# Tuning a nanobody against coactosin-like protein, one mutation at a time

The target is coactosin-like protein from the mussel *Mytilus*, a member of a family of actin-binding proteins; the sequence used here may be only one domain of it. Every structure and every outcome below was computed by a model, and nothing was measured at the bench.

Target sequence: MEFTGFRKIAILDDQEAVTIAYKDVRDDHTDTKWLLLKYSAENKIVLHWTGSDCGKFFAKFTDKVRLFAFIRLDFEEKGPETIKRTKFVLLSWIGQDVANEKRQRVHGDRECIKSVIKDYDCELCLYEETGIDEKLILQKVEEAETK

The binder is a nanobody, a single antibody domain that usually grips its target with three loops, CDR1 to CDR3. Residues are numbered sequentially along each chain.

Starting design: DVQLVESGGGLVQAGGSLRLSCAASGFTISDLGSYWGRQAPGKGREWVSGIGRSDSNTAYASSVKGRFTISRDNAKNTLYLQMNNLKPEDTALYYCVKSFIKESDDDDFGGYYTYWGQGTQVTVSS

Co-folded model of the target and the binder:
């Protein structure tokens, strides 16, 4: 008998698909830049999408959804020599119009994602933003790193 | 129309090898969501192995790791499973599986559909 009645957090459904997508995002030899996870039911989170197209990616972050993302950022640091860097970000998003009951679930539920997405440089939680683009993500990452 | 046609199953003695093929149509096999599953008699369906957009990004169920190898041929739109050192507990109907993401509206819940092929029987005698 399983103790499923004691669990109040979501499970990551199809963990294997998420694992493969995670590897694709981290792989320097793929063009995959991001993966999206979404609730599929009250207590389930699933892989929703992967890709490299920033426009399609950011368009998914609306006022009515809860999303999680694992994002690859490639950029250059300038100095005596240009140095290429890669940063990986784990992002949680709660749209402004999401009801309190669902909003309350995100903190606990996101922990199931970390059983698969274990290595990232920065975790961002955007719970009150009205929009998102690459500039905002870079700003938030930079703010996290100035300490 | 999505179609998944498995082949290559059969009867084999323990320790033997088989290579399964899955010819896909109606989608591109390199898209994420394609994998091998199996169902043993009297048991539920079990995920076996999947492959990412890079051929090196593979994953395996712990029960088959080190013995099975997933691969694909993008030109033929075909997924393969090389099964070595087969054991009686590997006896199952093996399926090629494809998941498609449901079109999302602004509703908070998303999801996917799962298509299973007809399966190819693998029987491992002791």
């Amino acid at each position: 008998m399983e103790f499923t009645g004691f669990r109040k957090i979501a499970i990551l459904d199809d963990q294997e698909a998420v694992t493969i997508a995670y590897k694709d995002v981290r792989d320097d030899h793929t063009d995959t830049k991001w993966l999206l996870l979404k609730y599929s039911a009250e207590n389930k989170i699933v892989l929703h999408w992967t890709g490299s197209d920033c426009g399609k990616f950011f368009a998914k972050f609306t006022d009515k959804v809860r999303l999680f993302a694992f994002i690859r950022l490639d950029f250059e640091e300038k100095g005596p020599e240009t140095i290429k860097r890669t940063k990986f970000v784990l992002l949680s998003w709660i749209g402004q119009d999401v009801a309190n009951e669902k909003r309350q679930r995100v903190h606990g539920d996101r922990e199931c994602i970390k059983s698969v997405i274990k290595d990232y440089d920065c975790e961002l939680c955007l719970y009150e933003e009205t929009g998102i683009d690459e500039k905002l993500i870079l700003q938030k990452v930079e703010e996290a790193e100035t300490k | 129309d999505v179609q998944l046609v498995e082949s290559g199953g059969g009867l084999v003695q323990a320790g033997g090898s088989l290579r399964l093929s899955c010819a896909a149509s109606g989608f591109t096999i390199s898209d994420l969501g394609s994998y091998w599953g199996r169902q043993a008699p009297g048991k539920g369906r079990e995920w076996v192995s999947g492959i990412g957009r890079s051929d090196s990004n593979t994953a395996y169920a712990s029960s088959v790791k080190g013995r099975f190898t997933i691969s694909r041929d993008n030109a033929k739109n075909t997924l393969y499973l090389q099964m070595n050192n087969l054991k009686p507990e590997d006896t199952a109907l093996y399926y090629c599986v494809k998941s498609f993401i449901k079109e999302s509206d602004d509703d908070d819940f998303g999801g996917y559909y799962t298509y299973w092929g007809q399966g190819t029987q693998v029987t491992v005698s002791s």

In the starting model, CDR2 lay along a target helix and the loops beside it. The binder's Arg53 reached the target's Asp24, Thr32 and Thr50, Ser54 bonded to Asp27, and Asn57 met Lys23, Asp24 and Asp27. Ala59 rested on Ile20, and Trp47, from the framework, on Glu16. CDR1 contributed Leu32, against Ala21. CDR3 covered the target's strands: Ile101 sat on His48 and Trp49, Phe109 on Tyr39, Ala41 and Glu42, and Tyr112 on Val46, while Asp106 met Lys64 and Asp108 paired with Arg66.

Each candidate below carried one mutation and was compared with the parent, meaning the best design up to that point.

## Phenylalanine in place of Leu32

Leu32 in CDR1 touched the target only at Ala21. With phenylalanine there, affinity for the target was predicted to increase, and this candidate became the new parent. Phe32 spread over the target's Ala17, Ile20, Ala21, Leu47 and Thr50. A larger, aromatic side chain probably covered more of this mostly greasy patch, although Arg53, Ser54 and Asn57 also gained contacts nearby.

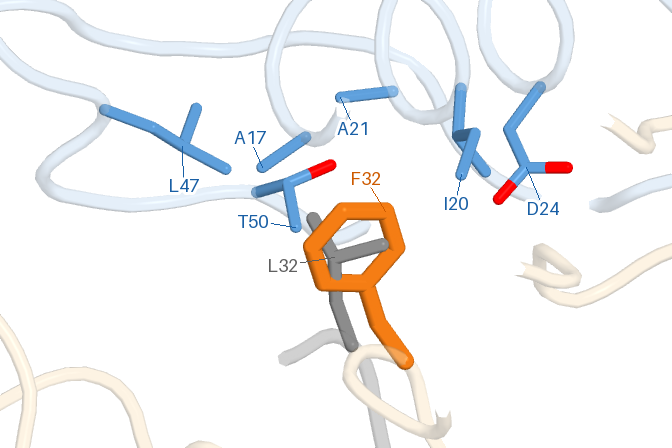
Phenylalanine (orange) in place of the binder's Leu32 (gray), with the target's Ala17, Ile20, Ala21, Asp24, Leu47 and Thr50 in blue. Each close-up shows one of several predicted models, with close polar atoms joined by dashes; a bond that most other predictions lack is treated as absent in the text.

## Glutamine in place of Arg53

Arg53 in CDR2 hydrogen-bonded through its backbone to the target's Asp24, and through its side chain to Thr32 and Thr50. A note on glutamine here: it was predicted to weaken affinity for the target, so the parent stayed. Gln53 kept the bond to Asp24 and found Asp31 and Thr32, but lost Thr50, and neighboring Ser54 let go of Asp27. Glutamine is shorter and uncharged, which may suit this acidic, polar edge less well.

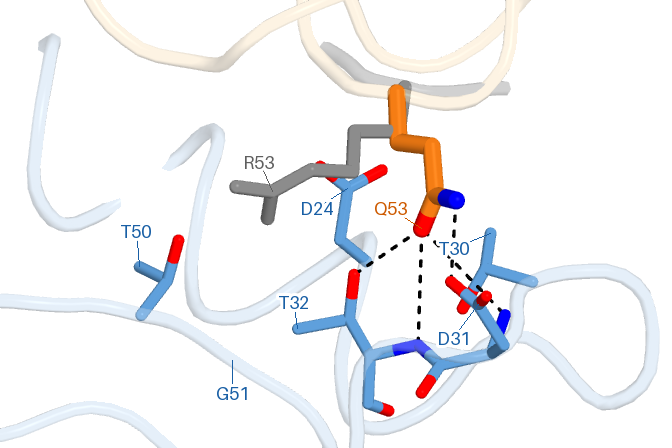
Glutamine in place of the binder's Arg53, near the target's Asp24, Thr30, Asp31, Thr32, Thr50 and Gly51.

## Aspartate in place of Asn57

Asn57, also in CDR2, lay on the target's Lys23 and Asp24 and hydrogen-bonded to Lys23, Asp24 and Asp27. The expected consequence of aspartate was much weaker binding, and the parent was kept. The model could not place this candidate reliably, so there are no new contacts to read. The likeliest problem is charge: the mutation set a negative side chain beside two target aspartates.

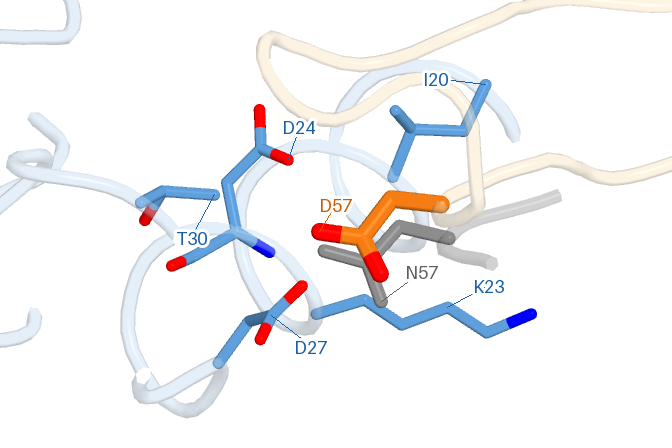
Aspartate in place of the binder's Asn57, near the target's Ile20, Lys23, Asp24, Asp27 and Thr30.

## Leucine in place of Ala59

Ala59, at the far end of CDR2, made a small contact with the target's Ile20. With leucine there, affinity would probably increase, according to the model, and the mutation was carried forward. Leu59 covered Glu16 and Thr19 as well as Ile20. The extra greasy surface on the helix is a plausible reason, and the prediction improved even though contacts from Ser54, Asn57 and Asp108 were lost elsewhere.

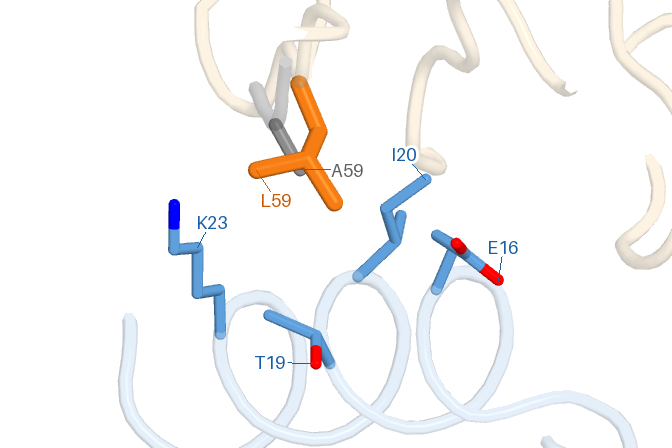
Leucine in place of the binder's Ala59, near the target's Glu16, Thr19, Ile20 and Lys23.

## Tyrosine in place of Glu103

Glu103 in CDR3 formed a salt bridge with the target's Lys60. A note on tyrosine here: the model expected it to weaken affinity, and the parent stood. Tyr103 turned to Trp49 instead. That aromatic contact apparently did not make up for the lost pairing of opposite charges.

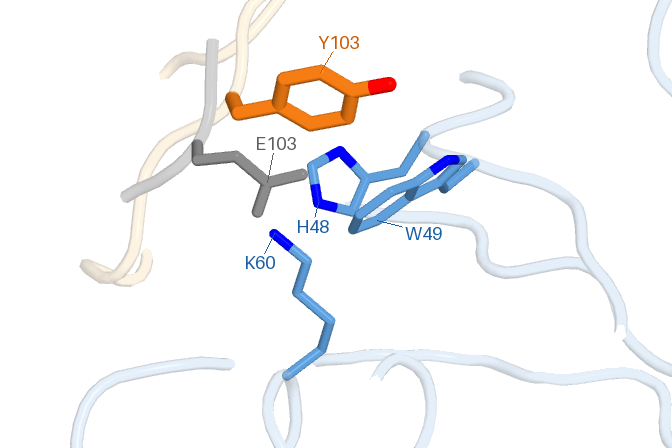
Tyrosine in place of the binder's Glu103, near the target's His48, Trp49 and Lys60.

## Leucine in place of Ile51

Ile51, at the start of CDR2, only grazed the target's Ile20. The predicted consequence of leucine was weakened binding, so the parent did not change. Leu51 grazed Ile20 just as lightly, and Asn57 even gained contact with Asp24. The two side chains are the same size and equally greasy, and the contacts do not explain the result.

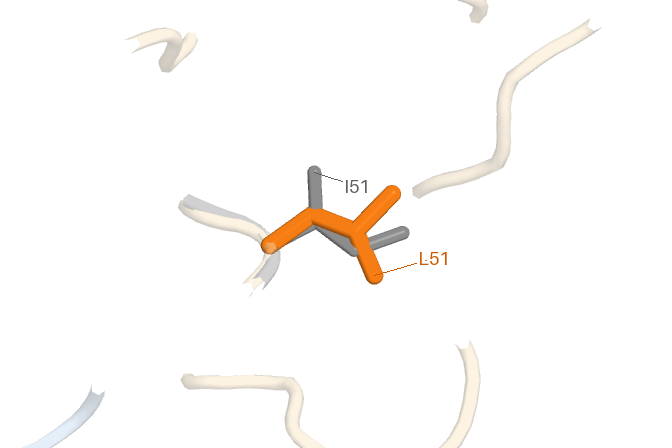
Leucine in place of the binder's Ile51, with no target residue close enough to be drawn.

## Glycine in place of Phe32

Phe32, introduced earlier, was now resting on the target's Leu47 and Thr50. If it gave way to glycine, affinity would probably decrease, the model indicated, and the parent kept its phenylalanine. Gly32 retained only a faint touch on Thr50. The binder's Tyr35 moved onto Ala17 and Ile20, but this seems not to have replaced the missing aromatic surface.

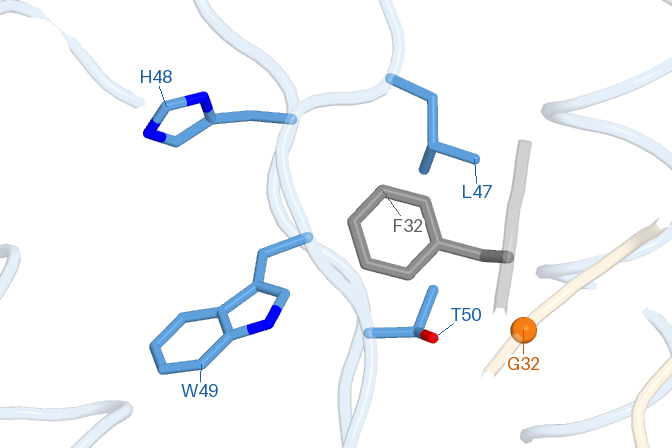
Glycine in place of the binder's Phe32, near the target's Leu47, His48, Trp49 and Thr50.

## Serine in place of Asp105

Asp105 in CDR3 had light contact with the target's Thr62, Lys64 and Val65. A note on serine here: it was predicted to weaken affinity, and the parent remained. Ser105 touched the same residues, plus Lys38, just as lightly, while Arg53 lost a hydrogen bond to the backbone of Thr50. With contacts so similar, the missing negative charge near the target's lysines is a reasonable suspect.

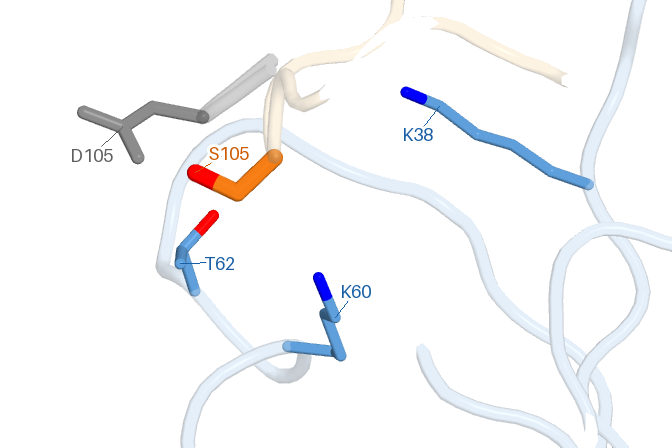
Serine in place of the binder's Asp105, near the target's Lys38, Lys60 and Thr62.

## Arginine in place of Ser56

Ser56 in CDR2 just reached the target's Asp27. The computed consequence of arginine was strengthened binding, and this candidate became the parent. Arg56 formed a salt bridge with Asp27 and lay against His29. Arg53 shifted too, pairing with Asp31 and settling on Thr32 and Gly51. More positive charge along an acidic edge may have helped, but the model does not separate the new side chain's own contacts from the shift in Arg53.

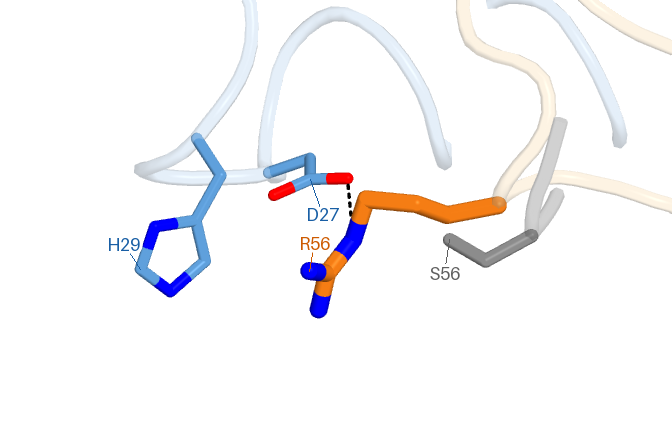
Arginine in place of the binder's Ser56, near the target's Asp27 and His29.

## Proline in place of Asp106

Asp106 in CDR3 lay against the target's Lys64. With proline there, affinity was predicted to decrease sharply, and the parent was retained. Pro106 made only slight contact with Lys64 and Val65. Proline has no charge to offer a lysine, which probably accounts for at least part of the drop.

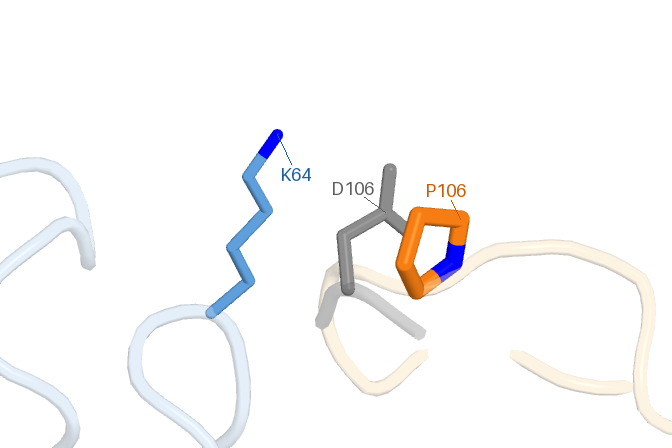
Proline in place of the binder's Asp106, near the target's Lys64.

## Isoleucine in place of Ser104

Ser104 in CDR3 came just within reach of the target's Lys38. A note on isoleucine here: the model expected it to weaken affinity severely, and the parent held. Ile104 touched Lys38 no more firmly, while Arg53 and Ser54 each lost a contact in CDR2. A greasy side chain beside a lysine is a poor match, but the contacts explain little of so large a loss.

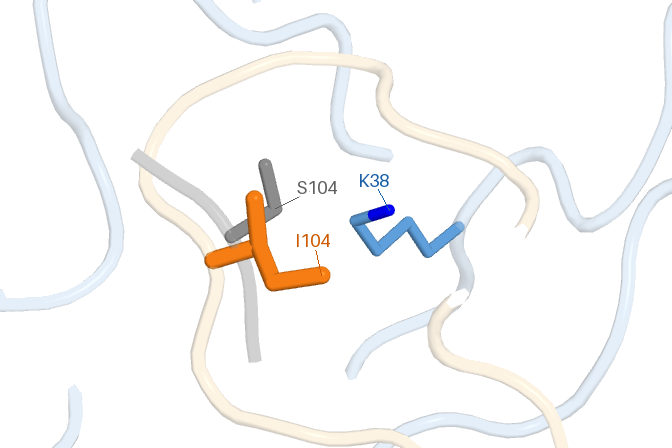
Isoleucine in place of the binder's Ser104, near the target's Lys38.

## Tyrosine in place of Phe32

In the current parent, Phe32 covered the target's Leu47, His48, Trp49 and Thr50. The predicted consequence of tyrosine was weakened binding, so phenylalanine stayed. Tyr32 held no steady contact with the target, though Asp105 gained a backbone hydrogen bond to Thr62. Tyrosine is phenylalanine plus a hydroxyl, so that added polar group is probably what fitted badly here.

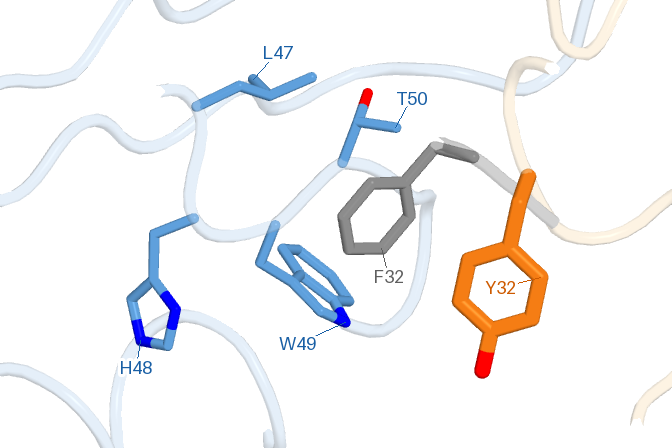
Tyrosine in place of the binder's Phe32, near the target's Leu47, His48, Trp49 and Thr50.

## Tyrosine in place of Arg56

Arg56 held its salt bridge with the target's Asp27 and its contact with His29. With tyrosine there, affinity would probably stay about where it was, by the model's estimate, and the parent was left unchanged. Tyr56 had no steady contact of its own. Arg53 gave up Asp31 and hydrogen-bonded to Thr50 instead, which may have compensated. The salt bridge at position 56 therefore looks useful but not essential.

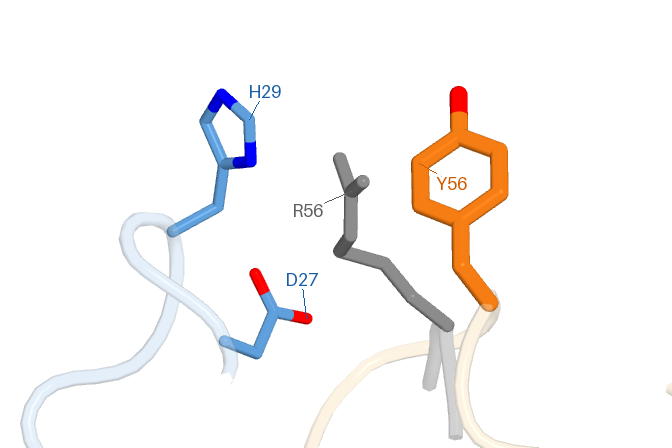
Tyrosine in place of the binder's Arg56, near the target's Asp27 and His29.

## Glutamine in place of Lys102

The binder's Lys102, in CDR3, had no steady contact with the target. A note on glutamine here: it was predicted to weaken affinity greatly, and the parent stayed. Gln102 made no contact either, while Phe32 and Arg53 each lost some of theirs. The mutation removed a positive charge, but the contacts do not show why that mattered.

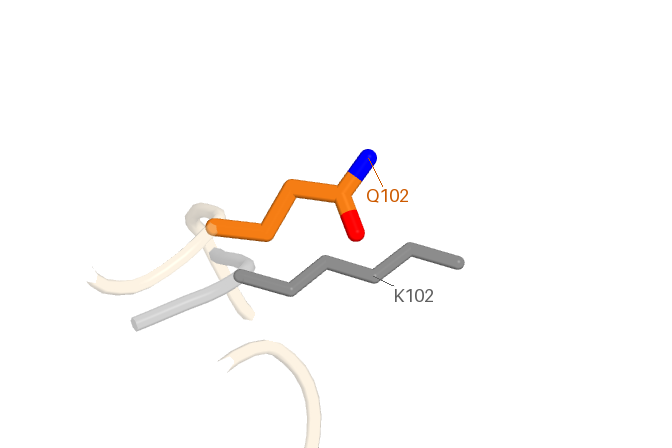
Glutamine in place of the binder's Lys102, with no target residue close enough to be drawn.

## Phenylalanine in place of Tyr112

Tyr112, late in CDR3, rested on the target's Val46. The modelled consequence of phenylalanine was weakened binding, and the parent kept its tyrosine. Phe112 rested on Val46 in the same way. Only the hydroxyl had gone, so it presumably had some value, though no contact shows what it did.

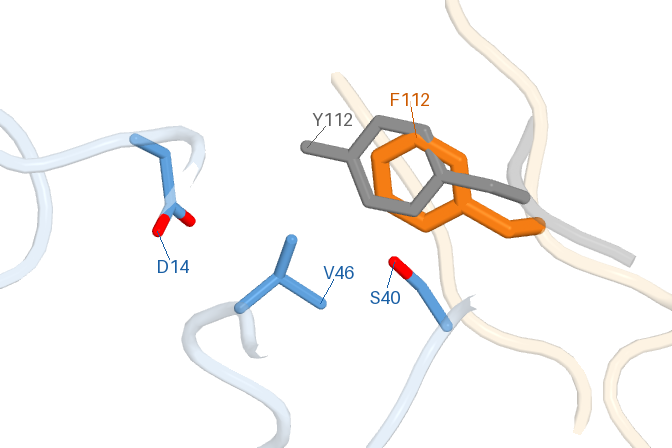
Phenylalanine in place of the binder's Tyr112, near the target's Asp14, Ser40 and Val46.

## Arginine in place of Ser54

Ser54 in CDR2 hydrogen-bonded through its backbone to the target's Asp24 and lay on Thr30. With arginine there, affinity was predicted to decrease sharply, and the parent remained. Arg54 stayed on Thr30 and formed a salt bridge with Asp31, but the backbone bond to Asp24 was gone. The larger side chain may simply have been too bulky for this spot.

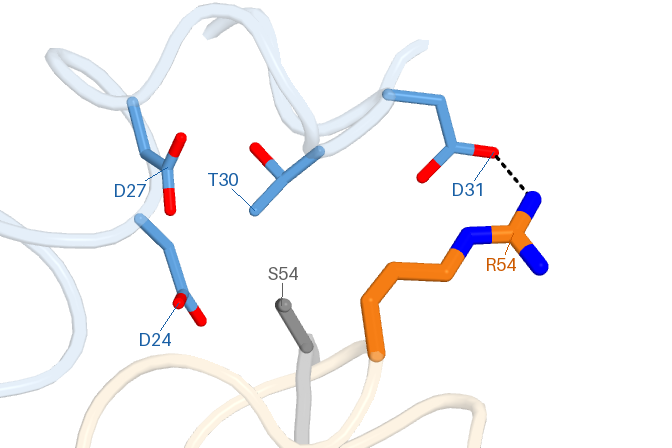
Arginine in place of the binder's Ser54, near the target's Asp24, Asp27, Thr30 and Asp31.

## Proline in place of Gly52

Gly52 in CDR2 passed close to the target's Ile20 and Asp24 with little real contact. A note on proline here: the prediction was a severe loss of affinity, and the parent stood. The model gave no dependable placement for this candidate. Proline is bulkier and stiffer than glycine, which probably disturbed a tight stretch of the loop.

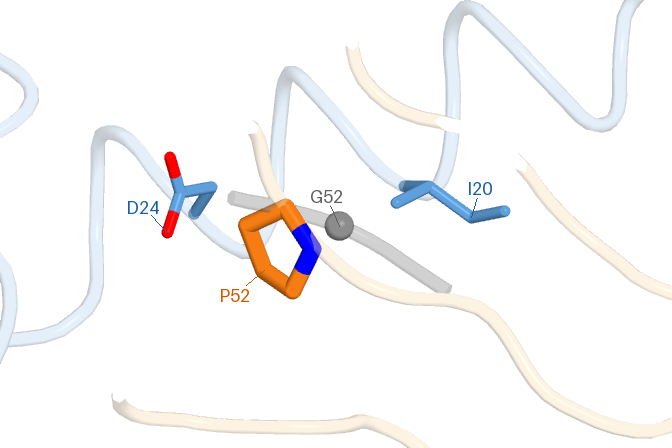
Proline in place of the binder's Gly52, near the target's Ile20 and Asp24.

## Histidine in place of Leu59

Leu59, gained earlier, covered the target's Glu16, Thr19 and Ile20. The expected consequence of histidine was much weaker binding, so leucine stayed. His59 touched the same three residues, and Arg53 lost its contact with Gly51. Since the local contacts matched, the likelier cause is character: histidine is more polar than leucine, and so a poorer partner for Ile20.

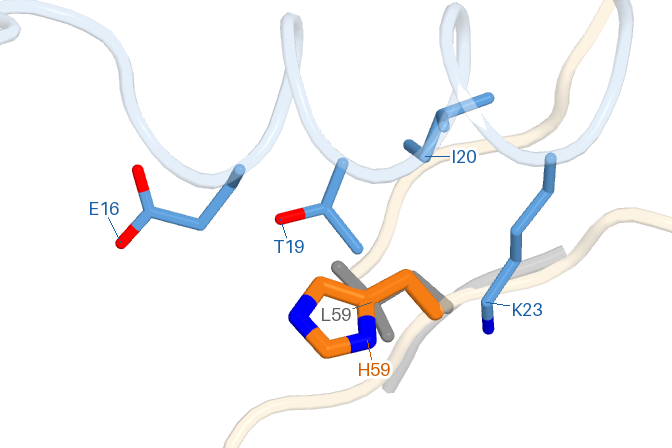
Histidine in place of the binder's Leu59, near the target's Glu16, Thr19, Ile20 and Lys23.

## The final design

The best design was the parent carrying Phe32, Arg56 and Leu59. It was predicted to bind far better than the starting design, with a confidently modelled interface.

Final design: DVQLVESGGGLVQAGGSLRLSCAASGFTISDFGSYWGRQAPGKGREWVSGIGRSDRNTLYASSVKGRFTISRDNAKNTLYLQMNNLKPEDTALYYCVKSFIKESDDDDFGGYYTYWGQGTQVTVSS

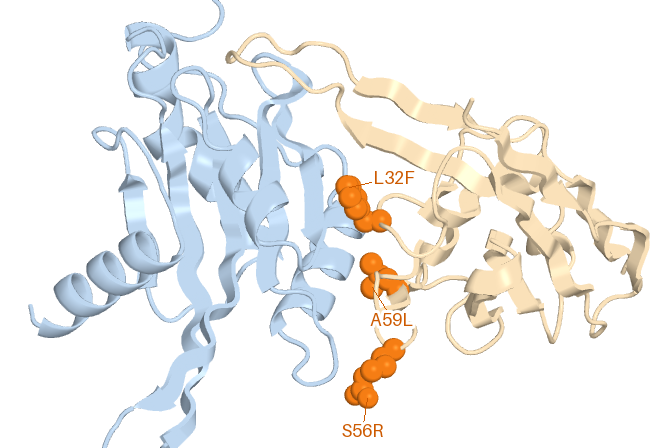
The whole final complex, with the target in pale blue, the binder in pale orange, and the side chains that differ from the start as orange spheres.

## What this target wants from a binder

The predictions favor a greasy center flanked by charges that complement the target. At position 32, facing Leu47, His48, Trp49 and Thr50, they favor phenylalanine: leucine, glycine and tyrosine all fared worse. At 59, against Glu16, Thr19 and Ile20, they favor leucine over small alanine or polar histidine.

Along the target's acidic edge, from Asp24 to Asp31, arginine is preferred to glutamine at 53. Arginine also beat serine at 56, but tyrosine did about as well, so charge there looks optional. Positive charge is not welcome everywhere on this edge, since arginine at 54 was predicted to be costly where serine was not. Asparagine suits 57, and a negative charge there should be avoided.

On the CDR3 side, the target offers Lys60, Lys64 and Arg66. The predictions favor keeping acidic residues at 103, 105 and 106. In the final model Asp107 pairs with Arg66, though that position was never varied.

Some positions are better left alone even though the reason is unclear: Ile51, Lys102, Ser104 and Tyr112 all touched the target lightly, not at all, or no differently after mutation, yet each change was predicted to hurt. Proline is best kept out of positions 52 and 106.